Q: What are the two sequences?

A: The target is the bacterial cell filamentation protein Fic, possibly just one domain of it: MYEAVNRSLDIYLEALAGKEQEKVLQKKPVLKIGELAKLVAETVPTIRHWTKAGLLSVANYSPGGYQLYSQDQVVVIKKIRKLQQQDRLTIAEIKKALEKDSQL

The starting binder is a nanobody, numbered sequentially rather than by an antibody scheme: QVQLQESGGGLVQPGGSLRLSCAASGSIYEILSMGWYRQTPGNQRELVATINFLGSTTYADSLKGRFTISRENAENTVYLQMNSLKPEDTAIYYCKYDLLDISVDLFEYWGQGTQVTVSS

Structure prediction before any mutation:
């Protein structure tokens, strides 16, 4: 009996967590790669690819060696996606453009 | 919220010129792209021109150098200079902004539209 009620509550909480979880992530000073991916609606492989390509900067590493990103990378990710979708730039072109923009 | 104010439309003779403007105001963190679209009755809106945050421009192929998009960075304003106007340019022109608000969420905003009529 307890298990069915607990399972229903867990399913309910999972269904409600998305937007509230996003609000919490927006306030964290640093984000793990999975948290960043969730916040910006990108996949982890995409974030990893852009980091390796030099488009994104890692702010620090956790004691376990996980990459940590600062909130300013959210803006950079939004710019990368926009440039790819609307202007069809290559990774190299995007990298040069972001350096010229001097964006924070 | 963000508000767009379009101006500059009207009636003009073939071969004439008009300049449209669209100013954005409100809670804006950063403008990523601005553009102009147009629509005739019974058709979908079609792209006219865009300019991104880097100043890079894109134009619909059919316009072939008759239209020029530009922006004024200090005033969050986009312009469309339309030269050598033809009757087929008659349409409602809409400005569009893609921007990040203060929450760094991406939104698109559309103006209410301004009528451009080219007739003899």
């Amino acid at each position: 009996m307890y298990e069915a009620v607990n399972r229903s509550l867990d399913i309910y909480l999972e269904a409600l967590a998305g937007k509230e979880q996003e609000k919490v992530l927006q306030k964290k000073p640093v984000l793990k790669i999975g948290e960043l991916a969730k916040l910006v609606a990108e996949t982890v492989p995409t974030i990893r690819h852009w980091t390796k390509a030099g488009l994104l900067s890692v702010a620090n590493y956790s004691p376990g060696g996980y990459q940590l990103y600062s909130q300013d990378q959210v803006v950079v990710i939004k710019k990368i996606r926009k440039l790819q979708q609307q202007d069809r730039l290559t990774i190299a072109e995007i990298k040069k453009a972001l350096e010229k923009d001097s964006q924070l | 919220q963000v508000q767009l104010q379009e101006s500059g439309g009207g009636l003009v003779q073939p071969g004439g010129s008009l300049r449209l403007s669209c100013a954005a105001s409100g809670s804006i963190y950063e403008i990523l792209s601005m553009g102009w679209y147009r629509q005739t009755p019974g058709n979908q809106r079609e792209l006219v021109a865009t300019i991104n945050f880097l100043g890079s421009t894109t134009y619909a192929d059919s316009l072939k150098g008759r239209f020029t998009i530009s922006r004024e960075n200090a005033e969050n304003t986009v312009y469309l200079q339309m030269n050598s106007l033809k009757p087929e340019d008659t349409a409602i022109y809409y400005c569009k902004y893609d921007l990040l608000d203060i929450s760094v969420d991406l939104f698109e905003y559309w103006g209410q539209g301004t009528q451009v009529t080219v007739s003899s």

Q: Where does the nanobody sit?

A: On a mostly helical surface, where the target's hydrophobic V75, L83 and A97 lie among K78, K79, K82, Q86, D87 and D101. All structures here are computed, and changes in binding come from a model's assessment of each interface rather than from measurement. Each variant is compared with the reference, the best design so far.

Q: The first substitution is D105N in the binder's CDR3, where aspartate only grazes target Q26. What happens?

A: It is predicted to be beneficial and becomes the reference. N105 hydrogen-bonds to target Q26, perhaps because an amide can both donate and accept when pairing with glutamine.

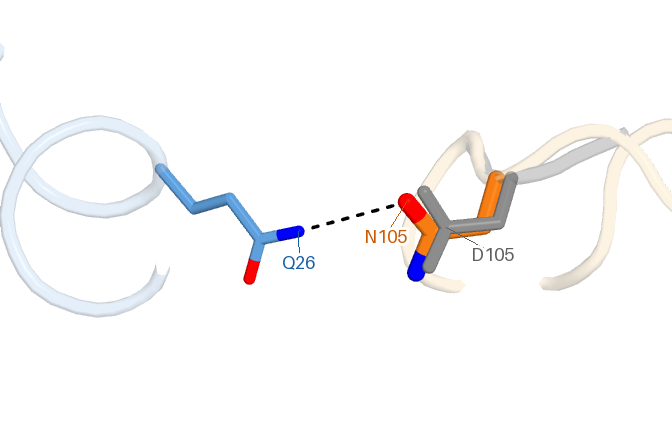
D105N beside target Q26, with the old side chain gray, the new one orange and target residues blue. In every panel, a dashed line is a polar contact in that particular model; the discussion ignores those that don't recur across predictions.

Q: Binder L54, in CDR2, rests against target L83, A97 and D101. What about L54F?

A: It underperforms in silico. The model cannot place this variant reliably, so its contacts are unknown, but the ring may be too bulky here.

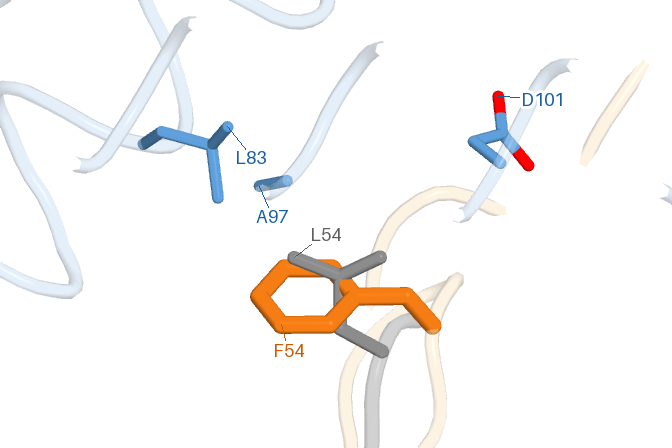
L54F with target L83, A97 and D101.

Q: Next come N52D, F53Y, T58W and D98W. N52 hydrogen-bonds to target D87, F53 lies against target K79, L83, L98 and D101, T58 has no stable contact, and D98 forms a salt bridge with target K82.

A: This is expected to be a much weaker binder, and its placement is uncertain. An acid facing target D87 and the loss of the salt bridge are both plausible causes.

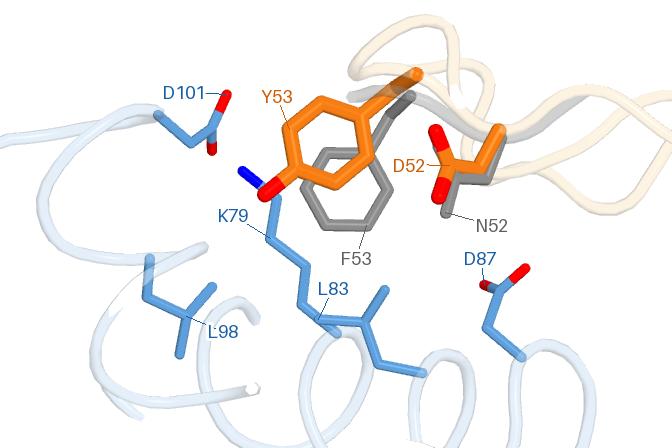
F53Y and N52D overlaid on the reference pose, with target K79, L83, D87, L98 and D101.

Q: And Y29W, L54D, D98S and L106F? Y29 in CDR1 contacts target V75, L54 sits by target L83, A97 and D101, D98 pairs with target K82, and L106 brushes target K78.

A: The set is computed to be strongly unfavorable, with no dependable pose. Among other possibilities, D54 could be repelled by target D101.

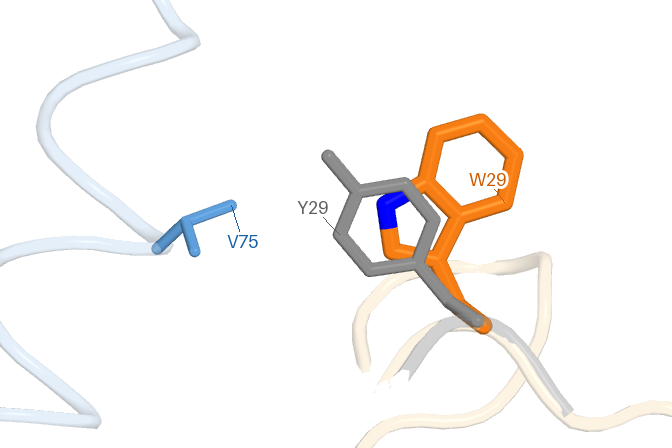
Y29W overlaid on the reference pose, with target V75.

Q: V104 in the binder's CDR3 touches target V75. How does V104F fare?

A: It outperforms the reference in silico by a wide margin and replaces it. F104 reaches target V74 as well as V75, so the ring probably covers hydrophobic surface that valine leaves exposed.

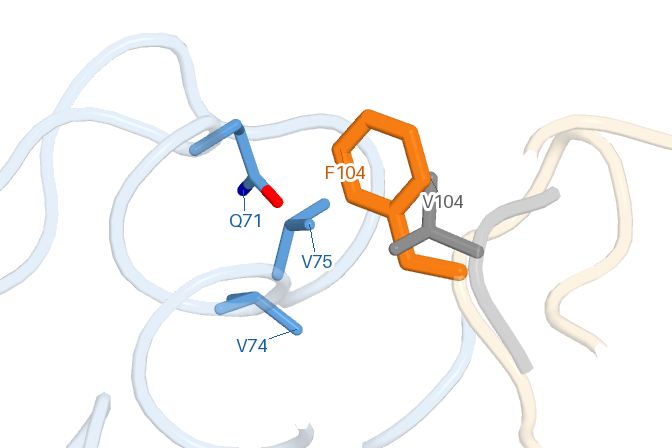
V104F with target Q71, V74 and V75.

Q: What of Y29L, D98Y, S103N and F104W? Y29 meets target V75, D98 pairs with target K82, S103 skims target Q26, and F104 covers target V74 and V75.

A: They are predicted to be highly deleterious together. No trustworthy pose emerges, and an oversized tryptophan cannot be told apart from the missing acid or the other changes as the cause.

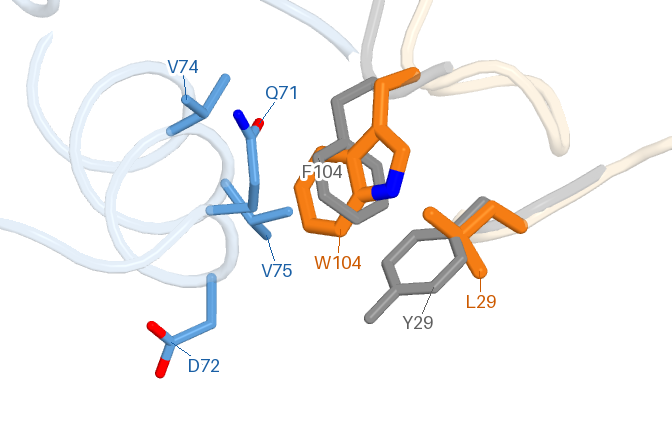
F104W and Y29L overlaid on the reference pose, with target Q71, D72, V74 and V75.

Q: Suppose N52F is made alone, at the asparagine that hydrogen-bonds to target D87.

A: Predicted binding is much weaker. F52 lies against target K82 and Q86, and the interface rearranges. Binder S33 switches its hydrogen bond from target Q86 to K82, while binder S56 bonds to Q86 and F53 gains K82. Binder L54 loses target L83, and F104 loses target V74. The ring seems to pull the binder off its hydrophobic contacts.

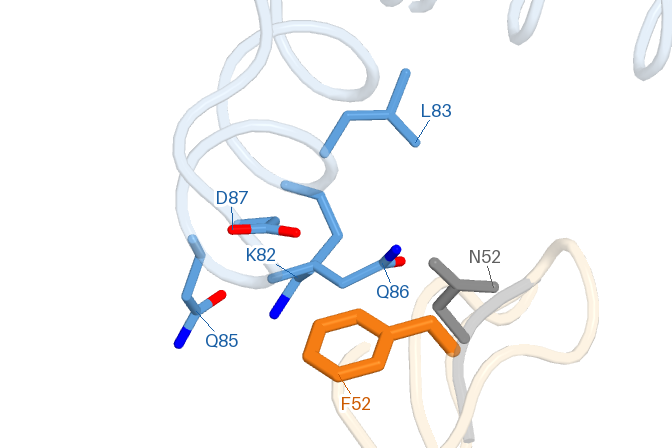
N52F with target K82, L83, Q85, Q86 and D87.

Q: Then S33A, T58R, L100I and S103H? S33 hydrogen-bonds to target Q86, L100 contacts target V75 and K78, and T58 and S103 lightly touch target D87 and Q26, respectively.

A: The variant underperforms badly in silico. A33 loses the hydrogen bond and only grazes target K82, which may contribute. Yet I100 and H103 keep the old partners, R58 bonds to the target's Q86 backbone, and binder E30 packs against target K79, so the contacts hardly explain so large a drop.

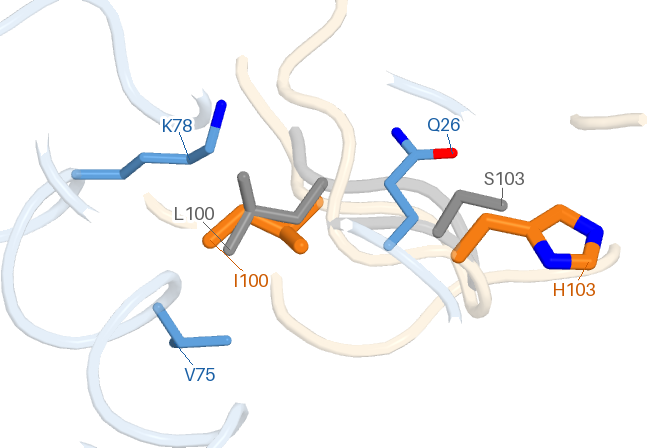
L100I and S103H with target Q26, V75 and K78.

Q: How about S33D, L54V, T58N and F104L? S33 bonds to target Q86, L54 meets target L83, A97 and D101, T58 brushes target D87, and F104 covers target V74 and V75.

A: The combination is predicted to be neutral, so the reference stays. D33 keeps the bond to target Q86 and adds a salt bridge with K82. V54 loses target L83 but gains a backbone hydrogen bond to K100, the leucine at 104 keeps both valines, and N58 has no stable partner. Binder L32 leaves target K82, and N52 leaves target D87. Gains and losses may cancel.

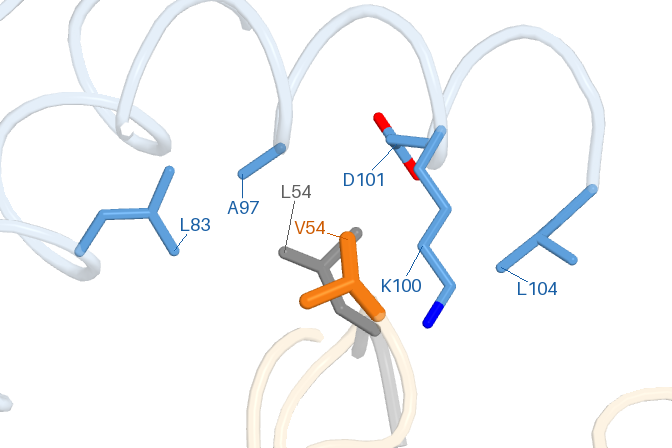
L54V with target L83, A97, K100, D101 and L104.

Q: Take Y29F, N52R, F53Y and L54T. Y29 touches target V75, N52 bonds to target D87, and F53 and L54 share the patch around target L83 and D101.

A: The result is computed to be very unfavorable, and the model settles on no clear pose. Making the CDR2 tip more polar may weaken its hydrophobic packing.

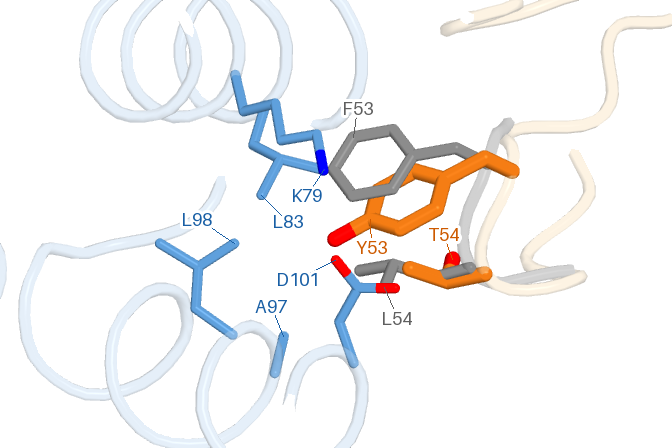
F53Y and L54T overlaid on the reference pose, with target K79, L83, A97, L98 and D101.

Q: What about T50N, N52R, L54Y and D98H? T50 skims target Q86, N52 bonds to target D87, L54 meets target L83, A97 and D101, and D98 pairs with target K82.

A: A far weaker binder is expected, with an unresolved position. Crowding at 52 and 54 would fit the single phenylalanine results, though the acid at 98 is gone too.

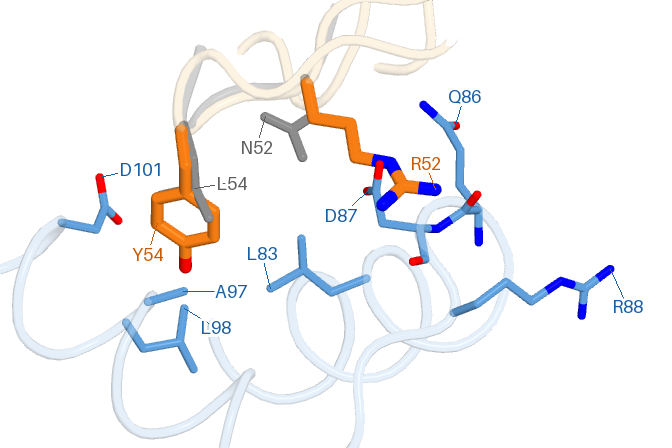
L54Y and N52R overlaid on the reference pose, with target L83, Q86, D87, R88, A97, L98 and D101.

Q: And L54V by itself, replacing the leucine against target L83, A97 and D101?

A: It performs about like the reference in silico and is not kept. V54 retains only target A97, suggesting that leucine's extra reach adds little.

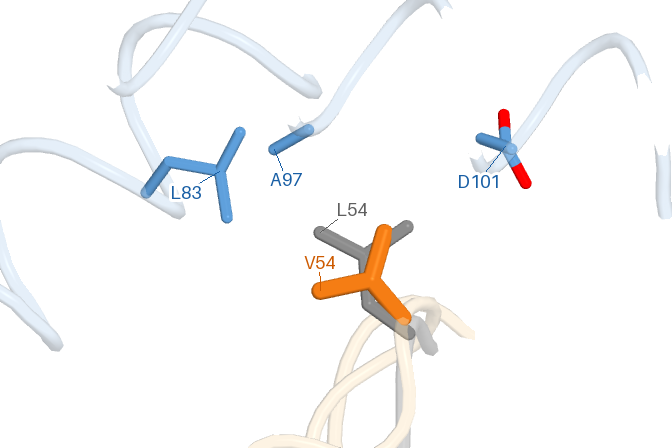
L54V with target L83, A97 and D101.

Q: Consider S33Y, N52Y, L54K and F104L. S33 and N52 bond to target Q86 and D87, respectively, L54 lies by target L83, A97 and D101, and F104 covers target V74 and V75.

A: This is predicted to be severely deleterious, with no reliable placement. F104L also appears in a neutral variant, so suspicion leans toward the larger side chains at 33, 52 and 54.

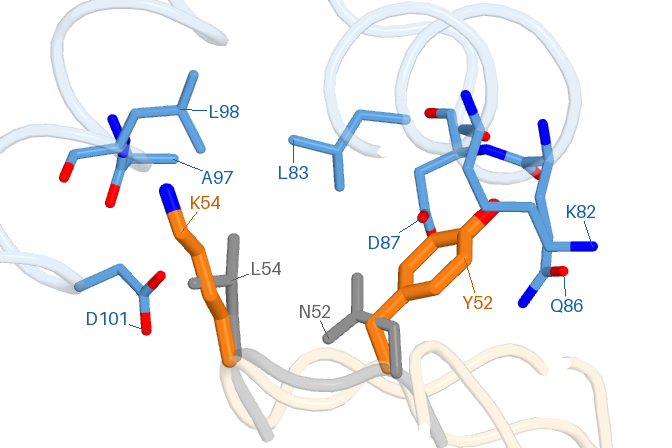
L54K and N52Y overlaid on the reference pose, with target K82, L83, Q86, D87, A97, L98 and D101.

Q: In CDR3, what do D98T, L100W, S103N and F104Q do? D98 pairs with target K82, L100 contacts target V75 and K78, S103 grazes target Q26, and F104 covers target V74 and V75.

A: They underperform greatly in silico, leaving the pose in doubt. The loop gives up its acid at 98 and alters both side chains over the valines, and any of these could matter.

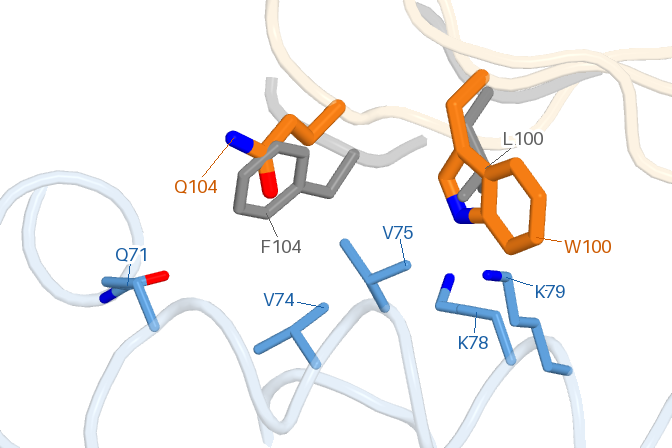
F104Q and L100W overlaid on the reference pose, with target Q71, V74, V75, K78 and K79.

Q: What if the only substitution is L100N, at the leucine against target V75 and K78?

A: It is computed to be sharply unfavorable. No convincing pose remains, but a short polar amide is probably a poor match for valine and the hydrocarbon stem of lysine.

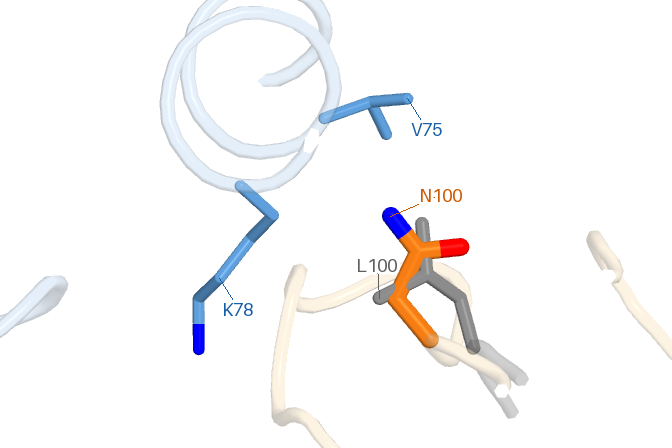
L100N overlaid on the reference pose, with target V75 and K78.

Q: Now S33D, L54V, S103L and F107Y. S33 bonds to target Q86, L54 meets target L83, A97 and D101, S103 brushes target Q26, and F107 has no lasting contact.

A: The variant is expected to be a stronger binder, and all four substitutions enter the reference. D33 forms a salt bridge with target K82 while keeping Q86. V54 touches target D101 and makes a backbone hydrogen bond to K100, whereas L103 and Y107 add no contacts. Binder N52 shifts from target D87 to Q86, F104 gains a backbone hydrogen bond to target K78, and L32 loses target K82. The salt bridge may help, but S33D and L54V also occur in the neutral set with T58N and F104L, so no single substitution can be credited.

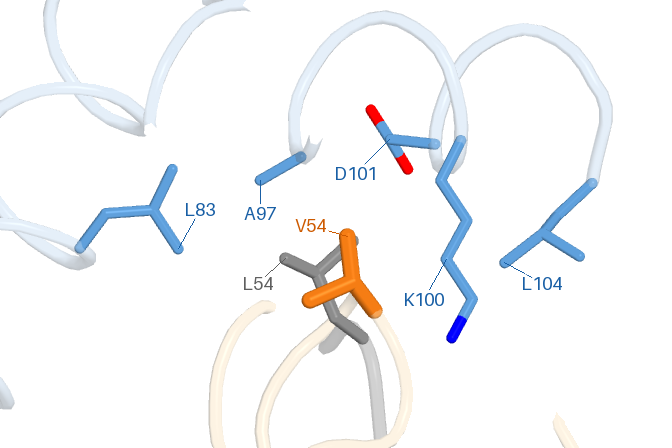
L54V with target L83, A97, K100, D101 and L104.

Q: Next are Y29W, E30Q, F104I and L106N. Y29 touches target V75, and E30 pairs with target K79 while sitting near the like-charged D101. F104 now contacts target Q71, V74, V75 and K78, and L106 meets target K82.

A: Together they are predicted to be strongly deleterious, and the binding geometry is unclear. Any relief of repulsion may be outweighed by losing the salt bridge and hydrophobic contacts.

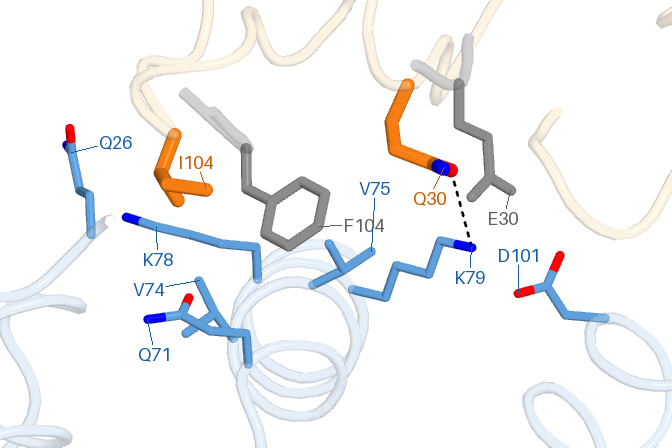
F104I and E30Q with target Q26, Q71, V74, V75, K78, K79 and D101.

Q: And Y29E, E30T, D33E and L103I? Y29 touches target V75, E30 pairs with target K79, D33 engages target K82 and Q86, and L103 skims target Q26.

A: Much weaker binding is expected, with no well-defined pose. The net charge is unchanged, so perhaps placement matters: an acid leaves the lysine's side, and another replaces a ring beside valine.

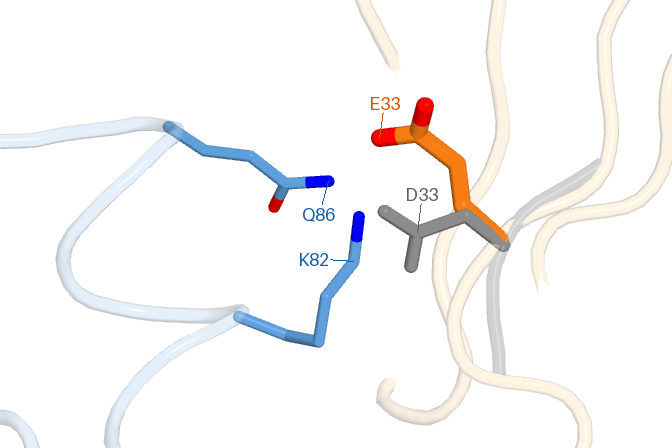
D33E overlaid on the reference pose, with target K82 and Q86.

Q: What about D33P, F53L, D98E and F104I? D33 and D98 both pair with target K82, D33 also bonds to Q86, F53 lies on target K79, L83 and D101, and F104 spans target Q71, V74, V75 and K78.

A: The set is computed to be highly unfavorable and cannot be positioned with confidence. Proline removes an acid and might distort CDR1, but two aromatic rings disappear as well.

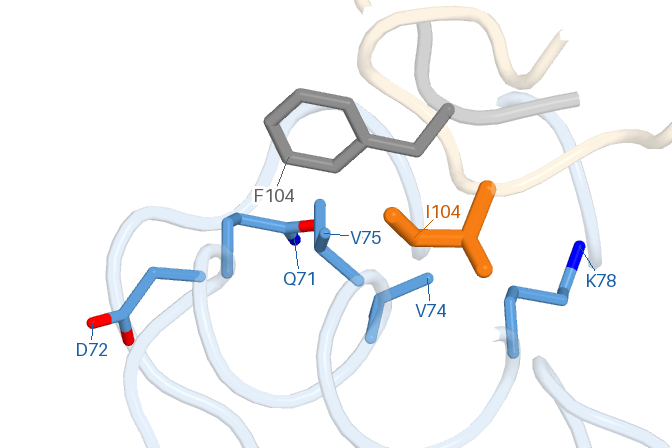
F104I overlaid on the reference pose, with target Q71, D72, V74, V75 and K78.

Q: Which design is best overall?

A: The one carrying S33D, L54V, S103L, V104F, D105N and F107Y. It far outperforms the start in silico, although its predicted interface is only moderately confident.

Its sequence is: QVQLQESGGGLVQPGGSLRLSCAASGSIYEILDMGWYRQTPGNQRELVATINFVGSTTYADSLKGRFTISRENAENTVYLQMNSLKPEDTAIYYCKYDLLDILFNLYEYWGQGTQVTVSS

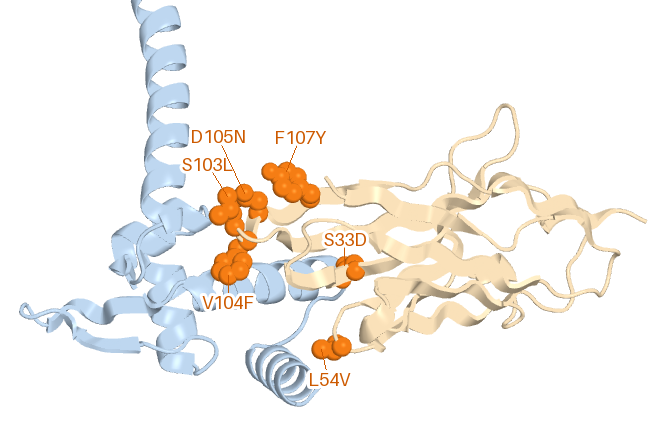
The final complex, with the target pale blue, the binder pale orange and side chains that differ from the start as orange spheres.

Q: What does this target want from a binder?

A: The predictions favor hydrophobic cover over target V74, V75 and the stem of K78, supplied by binder F104 and L100. Single substitutions support both, and they also favor an amide at binder 105 facing target Q26. At the CDR2 tip, they favor a compact polar residue at 52 and leucine or valine at 54.

The best design also sets binder E30 against target K79, D33 and D98 against target K82, Y29 on target V75 and F53 on target L83. These positions change only in combinations, so their individual worth is less certain, though every variant replacing D98 is predicted to be much weaker.

The predictions argue against bulky rings at binder 52 or 54, a small polar residue at 100 and, more tentatively, removing the acids that face the target's lysines.